The target is the protein with UniProt accession Q75QN6.

Target sequence: KPSMIQENLFIGGGLAARSIYTLQHLGITHVLCLCANEIGQSDTQYPDLFEYQNFSITDDEDSNIESIFQEALDFIKHGEETGGKILVHCFEGRSRSATVVLAYLMLQKKLTLLEAWSKLRKVHRRAQPNDGFARILINLDKKCHG

Starting nanobody, numbered sequentially along its chain: EVQLLESGGGLVQPGGSLRLSCAASGFTFSSYWMHWVRQAPGKGPEWVSTISLDAGSTFYADSVKGRFTISRDNSKNTLYLQMNSLRAEDTAVYYCAKWGSSKRTYGMDYRGQGTLVTVSS

Computed backbone of the complex, before any changes:
């Protein structure tokens, strides 16, 4: 259920995040959750099994998702440095998680937005940042590559 | 307020051993994965080791595997690092850390002064 973007990085929705045996089989050790307010008391996290970084970002065009890019990237690097694998997820696995993964590919892996988009869509056809997030990514692409 | 207080460093000969301790307060220690990070003079921070909540999983940098052992005692809010077969390149200030936002920056939270380990003949 989680899609593998590269050897140590995965993307998914809430169902992927709850598929514990699958995540353990894949060797996932770190989970970046973008929808903490939506998983609340009714959804269970497993902090004995995975180290979590949680954000409460809404999937609205005016949400300031860019404000968390640096901490999200730092967490992905943290997981990589420990030899671990990271799941980036939101509720649907469509917009917020895709936006953060695209930002990671652009900022850390130095891809253009087009290159990052092609890479992500090849393995995760569900990816569709909302229009506000898309504008943020387009702006980021211009800052990184002119 | 989070406080992390490292101790146990000192001067030791190559091949020797030291045990570092980190006293934690101001947060629910048993709810966080804990880490050791070190910083050699003139270098940036280097991750050393990580331990899960109930010590079910431990992780080590390649440079210390087989020589260092991380452990924790949740009843005492204390993190430990047993360092054996020490080498000159282990000389550094050692910090314990938890993942979380710092006051101004994101990432690991290093709240203490650290404890200096010097490995020298």
């Amino acid at each position: 259920k989680p899609s593998m973007i590269q050897e140590n990085l995965f993307i998914g929705g809430g169902l992927a995040a709850r598929s514990i045996y699958t995540l353990q089989h894949l060797g996932i050790t770190h989970v970046l959750c973008l929808c903490a307010n939506e998983i609340g008391q009714s959804d269970t996290q497993y902090p004995d099994l995975f180290e979590y970084q949680n954000f409460s970002i809404t999937d609205d065009e005016d949400s300031n998702i860019e404000s968390i890019f640096q901490e999200a990237l730092d967490f992905i690097k943290h997981g990589e440095e420990t030899g671990g694998k990271i799941l980036v997820h939101c509720f649907e696995g469509r917009s917020r998680s895709a936006t953060v993964v695209l930002a990671y590919l652009m900022l850390q892996k130095k891809l253009t937005l087009l290159e990052a988009w092609s890479k992500l869509r090849k393995v995760h056809r569900r990816a569709q940042p909302n229009d506000g997030f898309a504008r943020i990514l387009i702006n980021l692409d211009k800052k990184c590559h002119g | 307020e989070v406080q992390l207080l490292e101790s146990g460093g000192g001067l030791v000969q190559p091949g020797g051993s030291l045990r570092l301790s980190c006293a934690a307060s101001g947060f629910t220690f048993s709810s966080y994965w804990m880490h050791w990070v070190r910083q050699a003079p003139g270098k940036g921070p280097e991750w050393v080791s990580t331990i899960s909540l109930d010590a079910g999983s431990t992780f080590y940098a390649d440079s210390v595997k087989g020589r260092f052992t991380i452990s924790r005692d949740n009843s005492k809010n204390t993190l430990y690092l047993q360092m054996n077969s020490l080498r000159a390149e282990d000389t550094a200030v050692y910090y314990c850390a938890k993942w979380g936002s710092s006051k101004r920056t994101y990432g690991m939270d290093y709240r203490g002064q650290g404890t200096l380990v010097t490995v020298s003949s």

All structures and binding effects described here are computed, not measured.

## Mutant 1: positions 55 and 59

On this prediction, A to G at position 55 with F to Y at position 59 would make binding slightly stronger. Both lie in the binder's CDR2. Residue 55 makes no lasting contact before or after, and either ring at 59 rests against target T29, so the contacts do not explain the gain. This mutant becomes the template, the best design so far, on which further replacements are made.

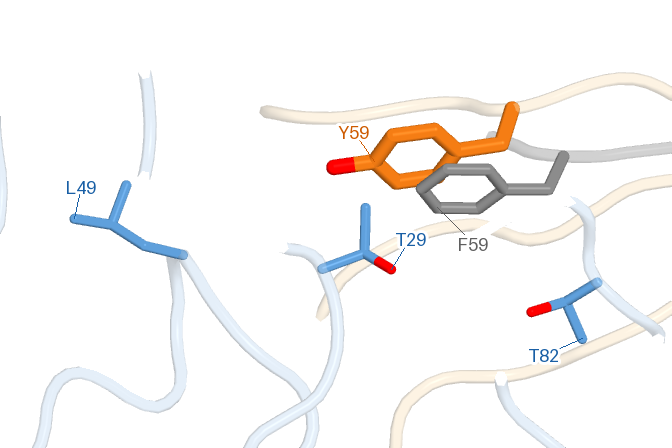
F to Y at position 59, with the old side chain gray, the new one orange and target T29, L49 and T82 blue. Here and below, any dashes link polar atoms that lie close in one sampled model; a bond that most other predictions lack is treated as absent in the text.

## Mutant 2: positions 55 and 99

The predicted annotation for G to A at position 55 with W to F at position 99 is strongly affinity-reducing. In the template, W99 of CDR3 hydrogen-bonds to target Q53 and lies against D74, F75 and H78. The mutant cannot be placed reliably. Phenylalanine's smaller ring and missing NH may be responsible, though that replacement is not tested alone.

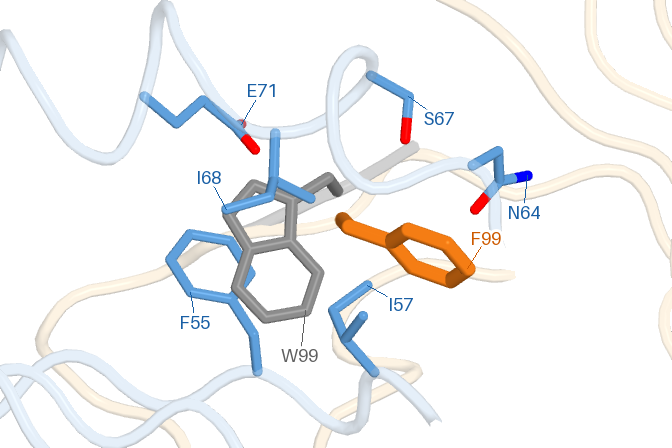
W to F at position 99, with the old binder overlaid on the new pose near target F55, I68 and E71.

## Mutant 3: position 33

After Y replaces W at position 33, the binder is predicted to bind far more loosely. W33, in CDR1, hydrogen-bonds to the backbone of target P47 and contacts L49, F50 and E51. With tyrosine, no dependable binding mode emerges. Its hydroxyl can donate a hydrogen bond, but probably not from where the indole NH sits.

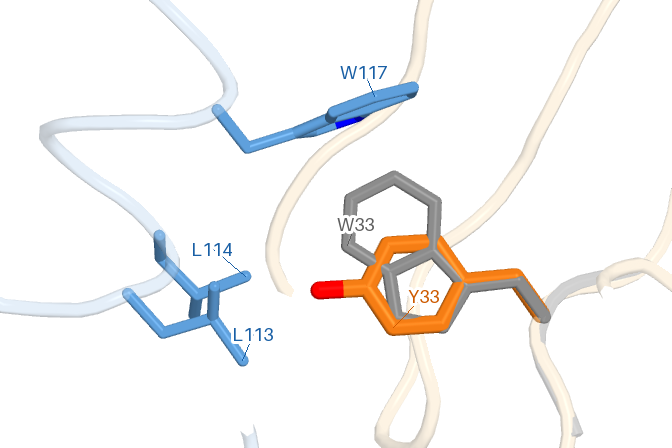
W to Y at position 33, with the old binder overlaid on the new pose near target L113, L114 and W117.

## Mutant 4: positions 33 and 35

The modelled interaction suffers greatly with W to L at position 33 and H to F at position 35. The template's H35, also in CDR1, hydrogen-bonds to target E51 and touches H78. The mutant's placement is uncertain. Neither new side chain can form a hydrogen bond, a plausible cost at both positions, but their effects cannot be separated.

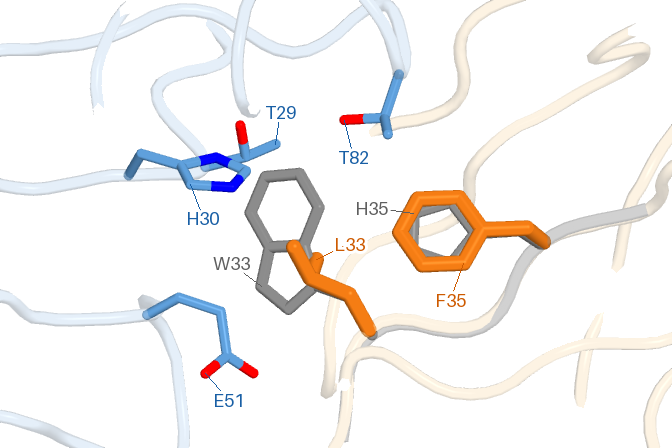
W to L at position 33 and H to F at position 35, with the old binder overlaid on the new pose near target T29, H30, E51 and T82.

## Mutant 5: position 33

By this calculation, W to M at position 33 would make binding much weaker. No convincing complex forms. Methionine is hydrophobic, but it lacks a flat ring to lay against target L49, F50 and E51 and a donor for the P47 backbone. Hydrophobicity alone seems insufficient here.

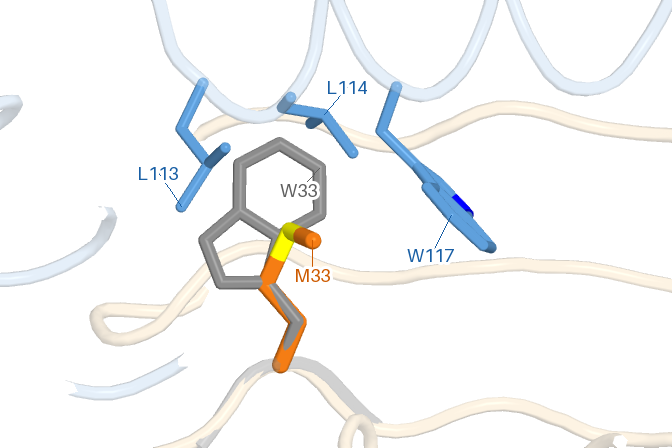
W to M at position 33, with the old binder overlaid on the new pose near target L113, L114 and W117.

## Mutant 6: positions 35 and 54

H to Y at position 35 with D to G at position 54 is predicted to be strongly affinity-enhancing. Y35 keeps histidine's hydrogen bond to target E51, adds bonds to H30 and H78, and nestles against E51, H78 and T82. The longer side chain appears to reach these polar groups better.

In CDR2, D54 holds a negative charge close to target D48. Glycine removes that likely repulsion and hydrogen-bonds to D48 through its backbone. Meanwhile, the binder's framework residue W47 exchanges contact with target E81 for G83. Either replacement could drive the gain, and both enter the template.

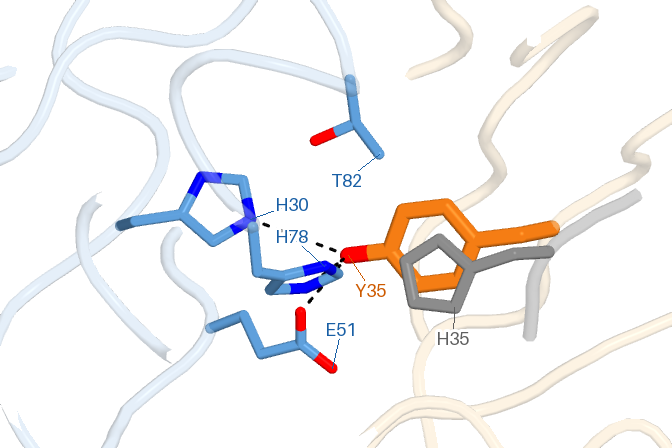
H to Y at position 35, with target H30, E51, H78 and T82.

## Mutant 7: position 33

After W to F at position 33, the binder is expected to hold far more loosely. F33 still meets target F50 and E51 but loses the L49 contact and the hydrogen bond to P47. Binder Y35 and L53 also lose packing against target E51 and D48, respectively. New hydrogen bonds from binder G56 and S57 to target D48, and from Y59 to target L49, do not compensate. The position seems to need the indole's size and NH as well as its aromaticity.

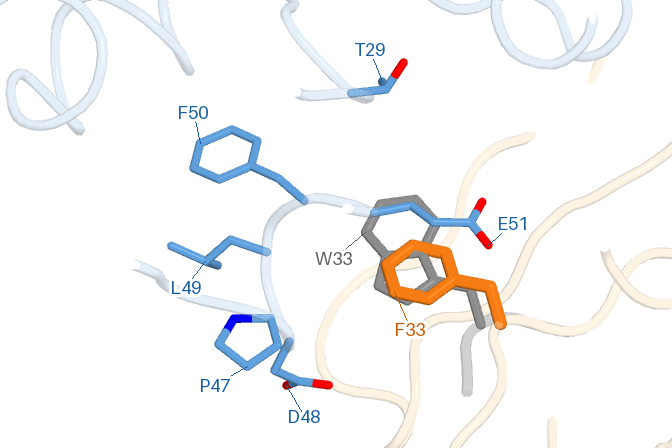
W to F at position 33, with target P47, L49, F50 and E51.

## Mutant 8: positions 54 and 59

The computed interaction suffers severely with G to D at position 54 and Y to E at position 59. In the template, G54 bonds to target D48 and Y59 leans on target T29, whereas the mutant has no trustworthy placement. Aspartate may restore the repulsion with D48, and glutamate puts a charge where a ring provides packing. Either or both could matter.

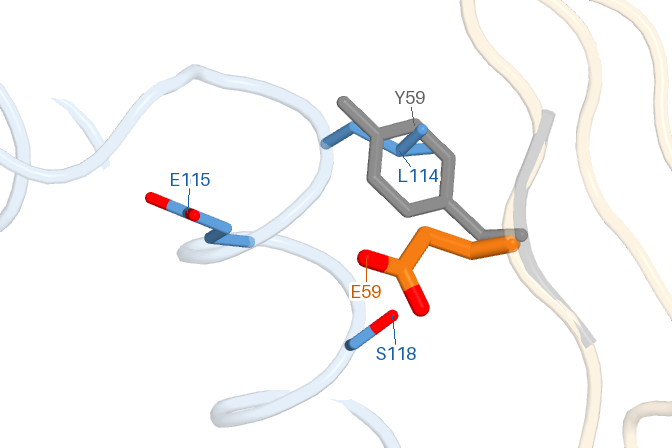
Y to E at position 59, with the old binder overlaid on the new pose near target L114, E115 and S118.

## Mutant 9: position 53

On this prediction, L to K at position 53 would make binding weaker. Both side chains lie against target P47 and D48, but K53 lacks leucine's backbone hydrogen bond to D48 and shows no salt bridge in return. Elsewhere, binder Y35 and Y106 lose packing against target E51 and E71, while binder K103 and M108 gain contacts with E71 and T82. A nearby opposite charge is apparently not enough.

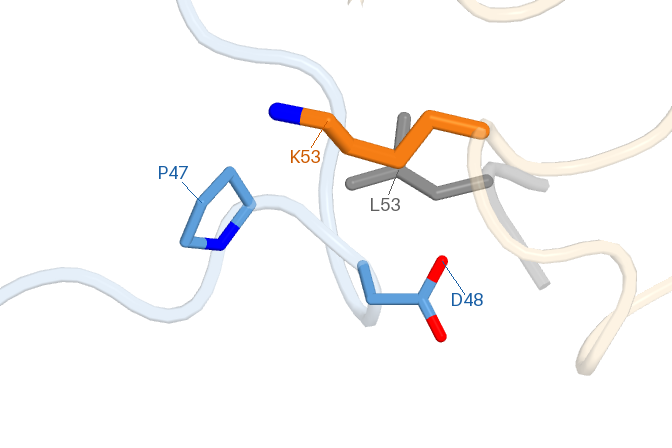
L to K at position 53, with target P47 and D48.

## Mutant 10: position 53

The predicted annotation for L to T at position 53 is affinity-enhancing. T53 retains the contact with target P47 and the backbone bond to D48, and it trades packing against D48 for a side-chain hydrogen bond. The backbones of binder G55 and G56 now bond to D48 too, and binder S57 bonds to the D48 backbone. A small hydroxyl-bearing residue plausibly lets CDR2 close around the aspartate. T53 joins the template.

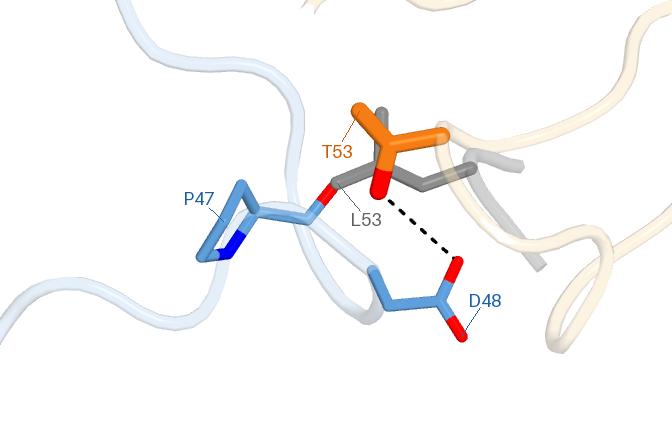
L to T at position 53, with target P47 and D48.

## Mutant 11: position 55

After G to I at position 55, the binder is predicted to bind much more loosely. G55 now offers a backbone hydrogen bond to target D48, and the isoleucine mutant finds no reliable fit. A bulky, β-branched residue may be unable to adopt the turn that glycine allows.

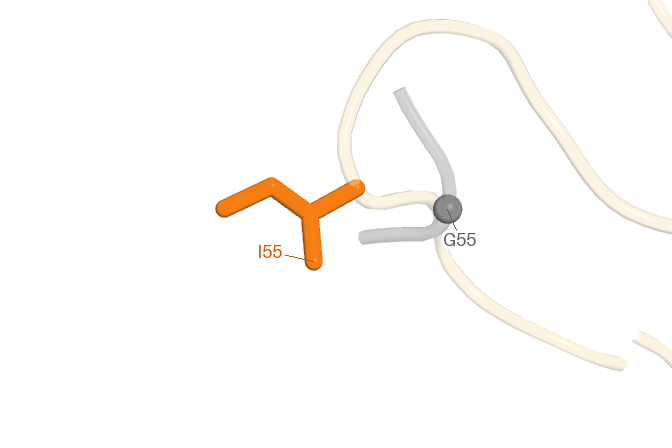
G to I at position 55, with the old binder overlaid on the new pose and no target residue near enough to draw.

## Mutant 12: positions 33 and 57

The modelled interaction suffers heavily with W to Y at position 33 and S to T at position 57. In this template, W33 touches target T29 in addition to its earlier partners, and S57 bonds to the backbone of target D48. The mutant's binding mode is unresolved. Y33 alone has a similar effect in mutant 3, so little can be concluded about T57.

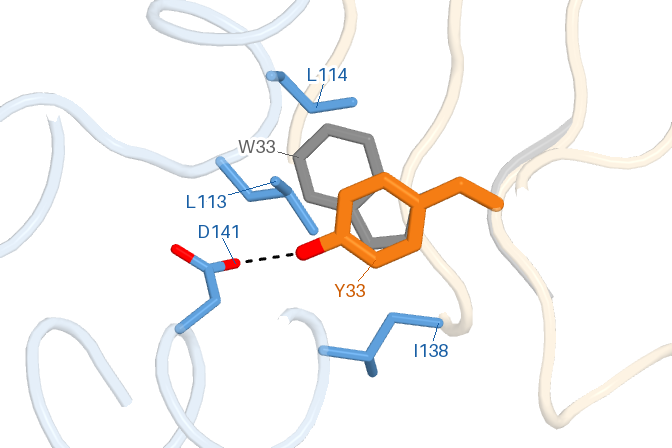
W to Y at position 33, with the old binder overlaid on the new pose near target L113, L114, I138 and D141.

## Mutant 13: positions 52 and 55

As computed, S to K at position 52 with G to H at position 55 would make binding far weaker. The template's S52 sits against target D48 and hydrogen-bonds to its side chain and backbone, while G55 contributes a backbone bond. No credible arrangement is found for the mutant. Both new residues are larger, and either could crowd the loop around D48.

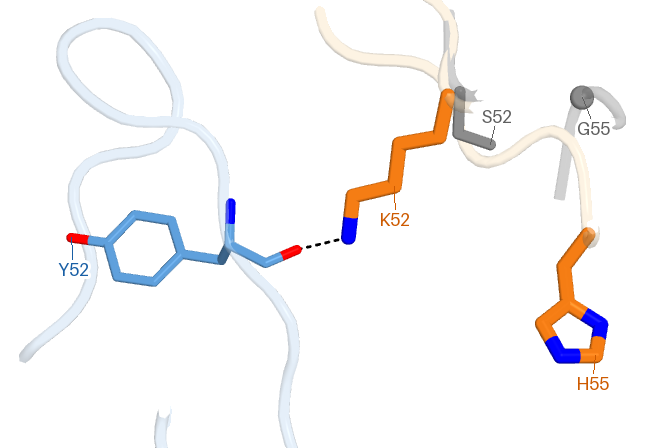
S to K at position 52 and G to H at position 55, with the old binder overlaid on the new pose near target Y52.

## Mutant 14: position 33

W to K at position 33 is predicted to be strongly affinity-reducing. Lysine could in principle pair with target E51, yet the complex is poorly defined. A flexible, charged chain presumably cannot reproduce tryptophan's broad contact with target T29, L49, F50 and E51 while also bonding to P47.

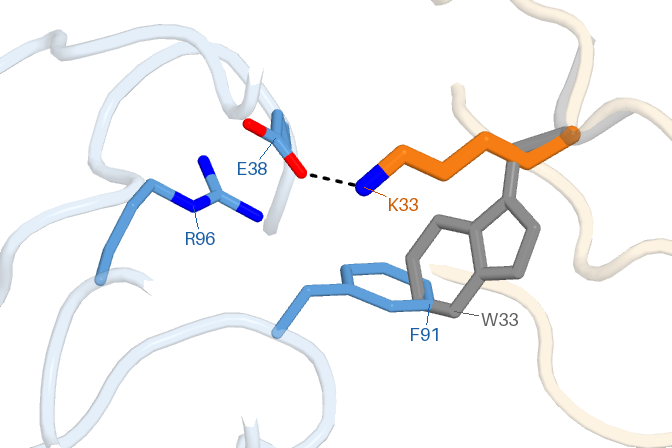
W to K at position 33, with the old binder overlaid on the new pose near target E38, F91 and R96.

## Mutant 15: position 52

After S to F at position 52, the binder is expected to bind far more loosely. Phenylalanine cannot make serine's hydrogen bonds to target D48, and its ring is probably too large for the space. The mutant cannot be positioned with confidence, so this reading rests on the template's contacts.

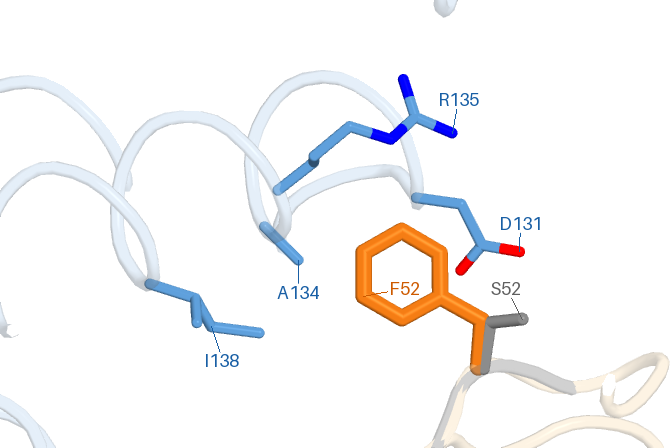
S to F at position 52, with the old binder overlaid on the new pose near target D131, A134, R135 and I138.

## What the target wants

The best design is mutant 10, predicted to bind far better than the start. It carries H to Y at position 35, L to T at 53, D to G at 54, A to G at 55 and F to Y at 59.

Final sequence: EVQLLESGGGLVQPGGSLRLSCAASGFTFSSYWMYWVRQAPGKGPEWVSTISTGGGSTYYADSVKGRFTISRDNSKNTLYLQMNSLRAEDTAVYYCAKWGSSKRTYGMDYRGQGTLVTVSS

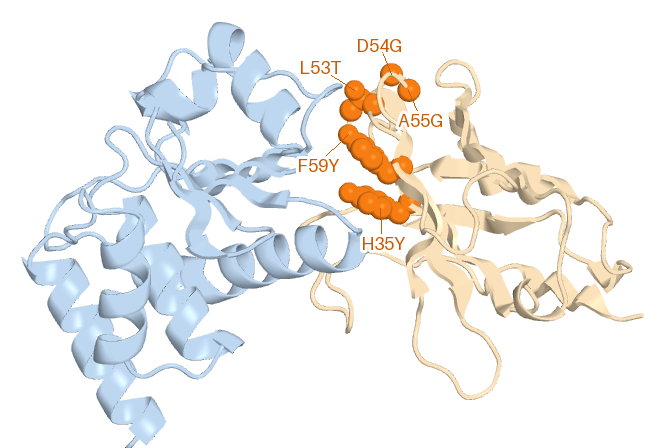
The final complex, with the target pale blue, the binder pale orange and the side chains that differ from the start as orange spheres.

In CDR1, the predictions favor tryptophan at 33, which covers target T29, L49, F50 and E51 and bonds to the P47 backbone. They also favor tyrosine at 35, reaching target H30, E51 and H78, although its gain is seen only together with G54.

In CDR2, they favor small residues that surround target D48 with hydrogen bonds: serine at 52, threonine at 53, glycines at 54 to 56 and serine at 57. An aromatic ring at 59 rests on target T29.

The target's helical surface is met by binder W99, which contacts D74, F75 and H78 and also bonds to Q53. Binder M108 against target H78, and W47 against T82 and G83, complete the interface, though neither is varied.

The predictions argue against replacing W33, even with another aromatic, against bulk at 52 or 55, and against lysine at 53. Paired replacements suggest, less firmly, avoiding acidic residues at 54 and 59 and a smaller ring at 99.